Researcher: The target is large ribosomal subunit protein uL24 from Bacillus subtilis: MHVKKGDKVMVISGKDKGKQGTILAAFPKKDRVLVEGVNMVKKHSKPTQANPQGGISNQEAPIHVSNVMPLDPKTGEVTRVGYKVEDGKKVRVAKKSGQVLDK

The starting minibinder is: GEEAFRRLDEDDREMLEWFAERDPVFARRVRRAVERGDLRALVELAEMFFGGAEAYERFMRELEAEQ

Modelled complex:
Amino acid sequence: MHVKKGDKVMVISGKDKGKQGTILAAFPKKDRVLVEGVNMVKKHSKPTQANPQGGISNQEAPIHVSNVMPLDPKTGEVTRVGYKVEDGKKVRVAKKSGQVLDK
Amino acid sequence: GEEAFRRLDEDDREMLEWFAERDPVFARRVRRAVERGDLRALVELAEMFFGGAEAYERFMRELEAEQ
């Protein structure tokens, strides 16, 4: 999977195309990610101790990872992922700028 | 018990944990399925979210139509 939790990404296809957000969770076996503010759904909530009023809450739902590309932290533009070795570790980099994506 | 929860694949388990931590109503549904040892219910809860917004909205429409 070319992205991981904590990456800033842009949605490049689908109904949320053009939105940007941080990956909240990644699900590699399902090829899905949760992106902050993307693919919002309404949930029906029954009254509970934590939410005695009940009602509808907004929540991110997973989107397919092919719908996102990481943003270059230096330029703010979408980028492909490249790799290099730093301190004996393989790290992801923004392909055009060389900016490290793994921190 | 918790044996059903541990039998989930890693992504299903992480999905249930992520939403349960943030939605107390969802957390109760997950906890109830764990207490019953109901692996099928746990998988269905996780699959609702992996299907994306269209799958979730279709599921809710089907529930409303049954009423």

Modeller: All structures and binding outcomes here are computed predictions, not experimental measurements.

Researcher: Evaluate L39→V/V43→A/E57→A/M60→R in the binder: better, worse, or equivalent?

Modeller: Predicted to be about equivalent, so the parent sequence stays. Binder positions 39, 43 and 57 make no lasting target contact before or after. M60, in helix 5, only grazes target H44, whereas arginine lies against target K43 and hydrogen-bonds to S45, without a net benefit in this combination.

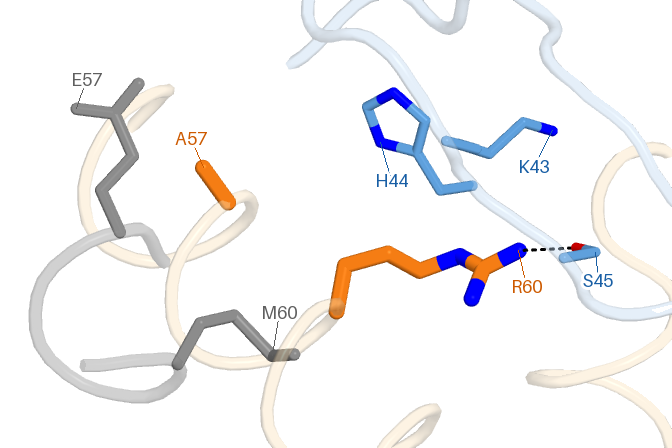
M60→R and E57→A near target K43, H44 and S45, with the old binder overlaid on the new pose, old side chains gray, new ones orange and target residues blue. In every panel, a dashed line is a polar contact in that particular model; the text counts only contacts that most of the models share.

Researcher: Does M48→R/M60→R weaken binding?

Modeller: No, predicted binding looks unaffected, and the parent sequence stays. Binder M48, in helix 4, has no stable target contact, and the mutant's placement is too uncertain to say what either arginine touches.

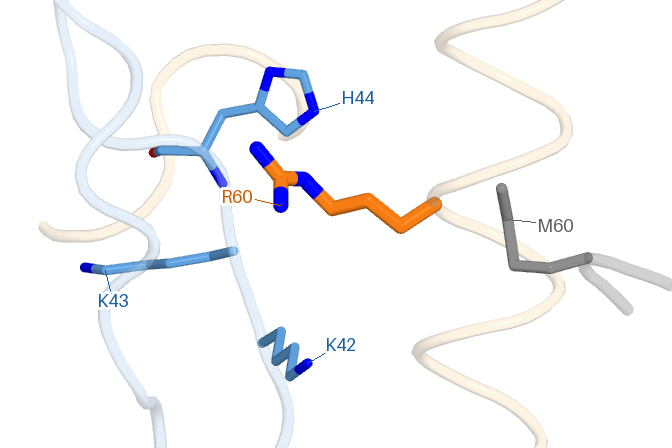
M60→R near target K42, K43 and H44, with the old binder overlaid.

Researcher: Predict the outcome of E2→R/L45→M/A55→S/M60→R on complex formation.

Modeller: It is predicted to be slightly favoured, and this mutant becomes the parent sequence. Of the four new residues only R60 engages the target, hydrogen-bonding to its S45. Binder F19 and F49 lose their packing against target E60 and P62, respectively. No single substitution can take the credit.

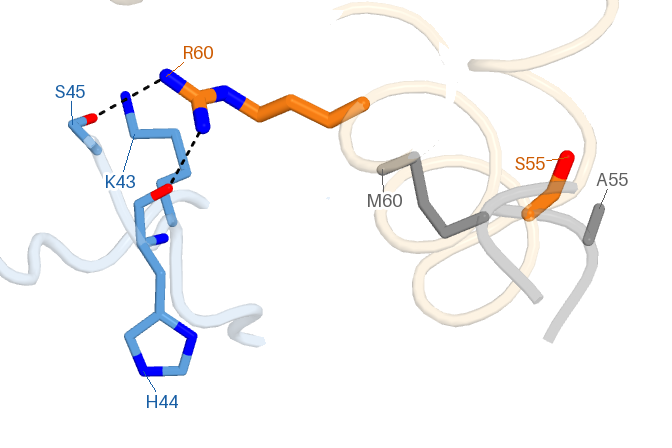
M60→R and A55→S with target K43, H44 and S45, and the old binder overlaid.

Researcher: If F49→L were made, would binding suffer?

Modeller: No, predicted binding would improve greatly, so L49 is carried forward. Both side chains at this helix 4 position merely brush target P62. Elsewhere, binder M15 and F19 gain packing against target L34, and binder E64 against target H44, while the hydrogen bond to target S45 goes. The smaller leucine may let helix 2 settle onto the hydrophobic surface around target L34.

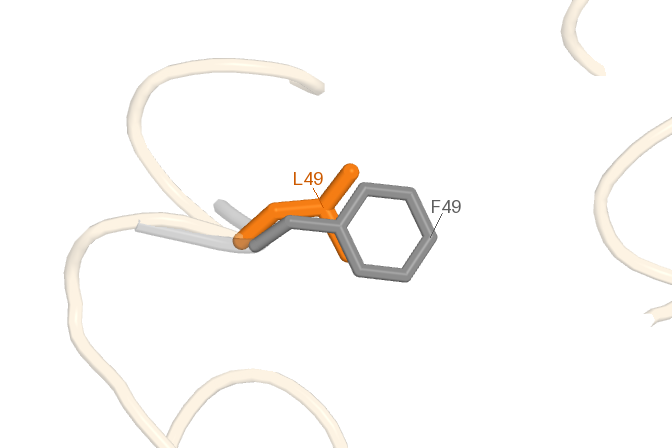
F49→L, with no target residue close enough to draw.

Researcher: Which direction does binding move with M15→V/A53→F/R60→T/E64→S?

Modeller: Downward in the prediction, so the parent sequence stays. Binder M15 spans target F27, L34 and P62, but the shorter valine reaches only F27. In helix 5, F53 gains packing on target M40, V41 and K42, T60 keeps the hydrogen bond to target H44's backbone, and S64 loses its own. Reduced hydrophobic coverage may outweigh the gains, though the four effects cannot be separated.

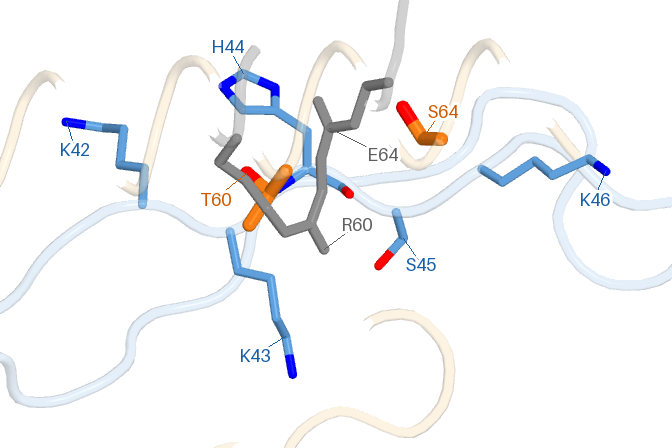
E64→S and R60→T beside target K42 through K46.

Researcher: How's binding affected by D11→Y/W18→Y/F50→L/R60→S?

Modeller: Very negatively, as modelled, and the mutant is dropped. In the parent sequence, D11 hydrogen-bonds to the backbone of target K29 and K30, W18 covers target L24, L34 and Q59, F50 rests on target F27, K30 and R32, and R60 meets target K43 and H44. Changing all four may disturb too much of the interface, but the mutant has no reliable pose to confirm that.

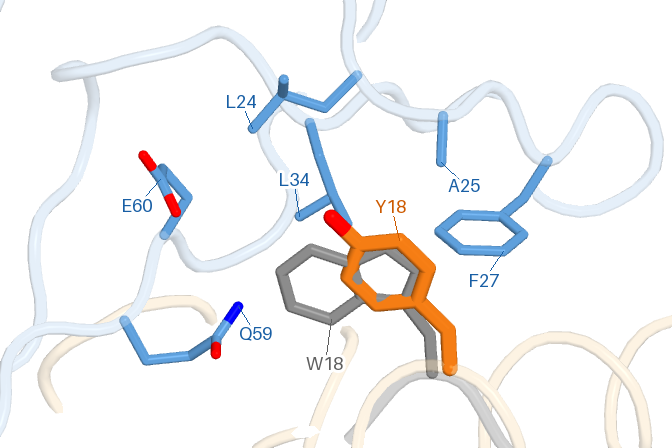
W18→Y with target L24, F27, L34 and Q59.

Researcher: Evaluate Q67→W: better binder, worse binder, or equivalent?

Modeller: A worse binder by prediction, so Q67 stays. This terminal glutamine hardly reaches target K46, while tryptophan lies against K46 and T48. However, binder W18 trades target Q59 for A25, and binder R60 leaves target K43. Extra packing at the tip may shift the rest unfavourably.

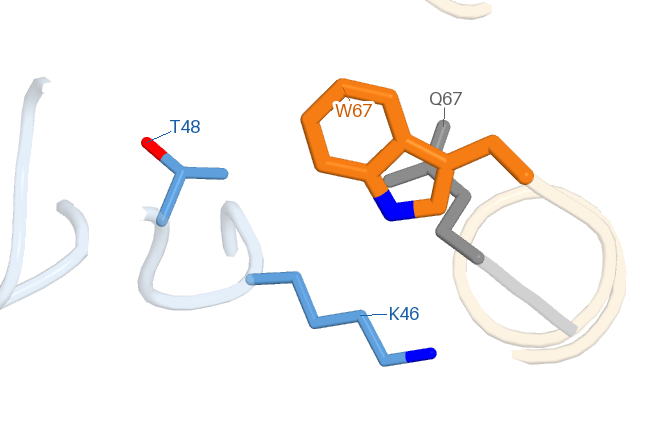
Q67→W beside target K46 and T48.

Researcher: Does R2→L/R36→A/F50→E/E64→N weaken binding?

Modeller: Yes, it is predicted to, and the parent sequence stays. Binder positions 2 and 36 make no lasting contact, and N64 still bonds to target H44's backbone. E50 keeps its backbone hydrogen bond to target R32 but loses the ring's packing on target F27, K30 and R32. Binder M15 also leaves target L34 and P62. Replacing an aromatic ring with a carboxylate is a plausible cause, though it isn't isolated.

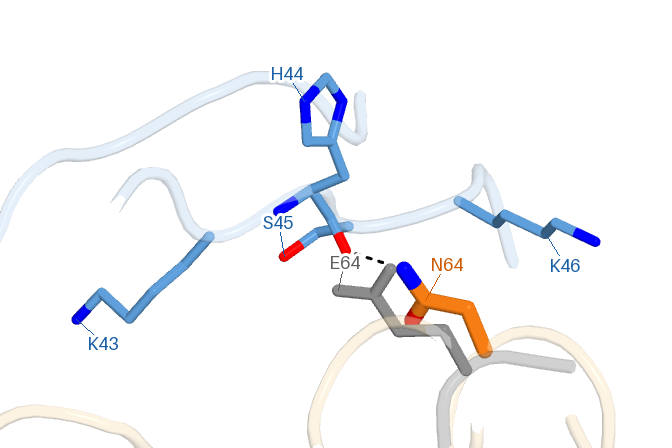
E64→N beside target K43 through K46.

Researcher: Predict the outcome of E57→W on complex formation.

Modeller: It is predicted to be strongly disfavoured, so tryptophan is not kept. The glutamate in helix 5 rests against target V41, whereas tryptophan meets target K43. Binder M15 and F19 both lose target L34, suggesting that bulk here levers helix 2 out of place.

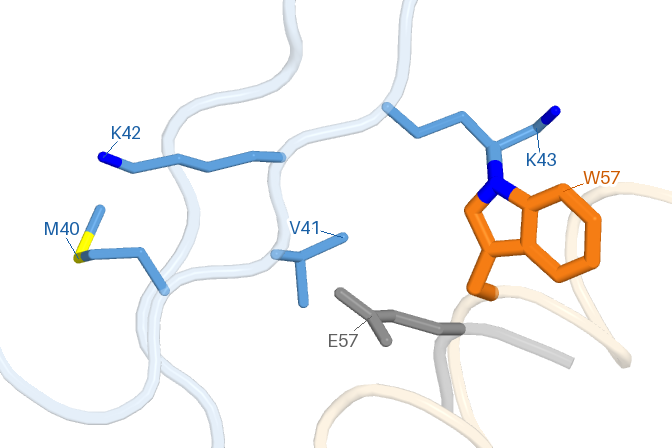
E57→W beside target M40 through K43.

Researcher: If W18→F/F19→L/L49→Y/R60→M were made, would binding suffer?

Modeller: Yes, predicted binding would suffer badly, and the parent sequence stays. F18 keeps the tryptophan's partners, but L19 loses target L34 and Q59, and M60 only skims target K43 and H44. Y49 bonds to target E60's backbone and contacts A61 and P62, while binder M15 loses target L34 and P62. Uncovering that hydrophobic patch may again be the cost, with no one substitution clearly responsible.

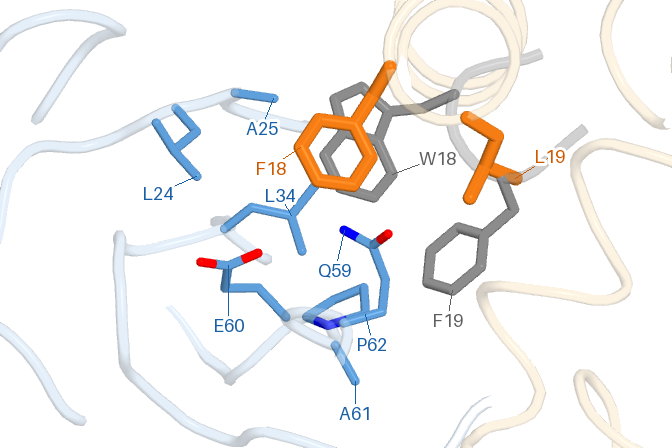
W18→F and F19→L with target L24, L34, Q59 and P62.

Researcher: Which direction does binding move with E64→S alone?

Modeller: Upward, as predicted, and S64 enters the parent sequence. Glutamate lies against target H44 and bonds to its backbone, while serine has no lasting contact. Binder W18, F19 and A53 pick up target A25, A61 and N39, respectively, although the first two lose target Q59 and L34. These trades don't clearly explain the gain.

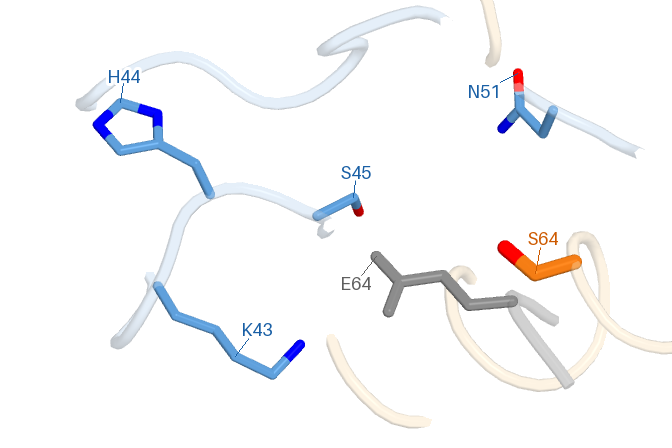
E64→S with target K43, H44, S45 and N51.

Researcher: How's binding affected by E57→A/S64→E?

Modeller: Positively, in the prediction, and both are carried forward. Alanine gives up E57's packing and hydrogen bond with target K42 and just grazes target V41. The restored E64 regains target H44, binder W18 and F19 return to target Q59 and L34, and binder Y56 adds target Q59. Only A57 distinguishes this mutant from the earlier F49→L parent sequence, so a small residue there seems helpful, perhaps by letting helix 5 sit more comfortably.

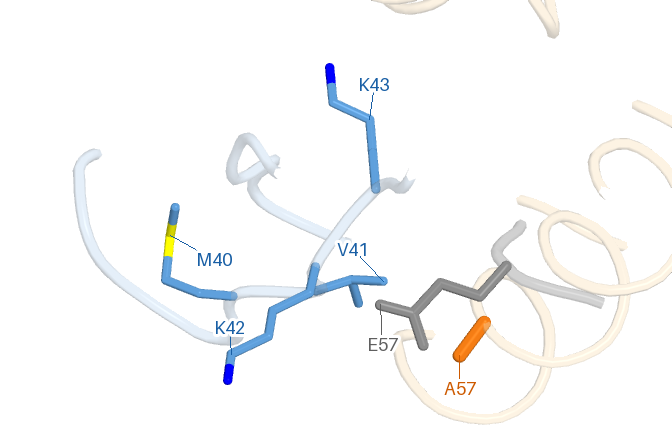
E57→A beside target M40 through K43.

Researcher: Evaluate F19→Y: better binder, worse binder, or equivalent?

Modeller: A worse binder, as computed, so F19 stays. Tyrosine keeps target L34 and Q59 and adds a hydrogen bond to target E60's backbone. But binder D23 loses target K43, and binder F50 loses its backbone bond to target R32. Accommodating the hydroxyl may cost more than its bond returns.

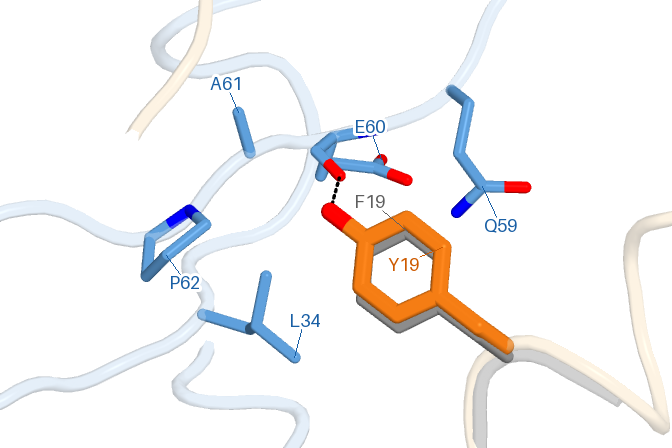
F19→Y with target L34 and Q59 through P62.

Researcher: Does E64→S weaken binding in the current parent sequence?

Modeller: Yes, it is predicted to, so E64 stays. Serine bonds through its backbone to target K46 but gives up H44, and binder R60 and Q67 lose packing on target K43 and K46. The same substitution is favourable alongside binder E57 and unfavourable alongside A57, so these helix 5 positions appear coupled.

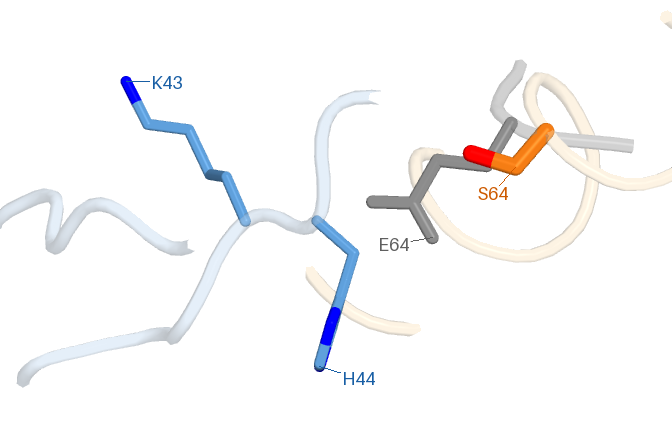
E64→S beside target K43 and H44.

Researcher: Which design is best overall?

Modeller: The one carrying E2→R/L45→M/F49→L/A55→S/E57→A/M60→R, predicted to bind far better than the start, with a confidently modelled interface: GREAFRRLDEDDREMLEWFAERDPVFARRVRRAVERGDLRALVEMAEMLFGGAESYARFRRELEAEQ

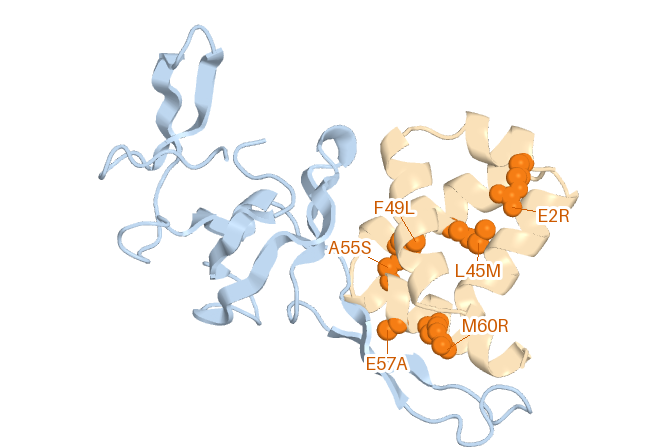
The final complex, with the target pale blue, the binder pale orange and side chains that differ from the start as orange spheres.

Researcher: What does this target want from a binder?

Modeller: The predictions favour hydrophobic cover over target L24, F27, L34 and P62, supplied by the binder's long, flexible M15 and aromatic W18, F19 and F50. Beside it, acidic binder D11 meets target K29 and K30, and D12 forms a salt bridge with target K30. Along helix 5, aromatic Y56 covers target V41 and Q59, while the long, polar R60 and E64 bond to target H44's backbone.

They also favour modest size at positions that scarcely touch the target: leucine at binder 49 and alanine at 57, with glutamate preferred to serine at 64 once that alanine is present. They disfavour tryptophan at 57 or 67, tyrosine at 19 and, on evidence from combined substitutions only, shrinking 15 or 19 or charging 50. An added contact is no guarantee of better predicted binding when others are lost elsewhere.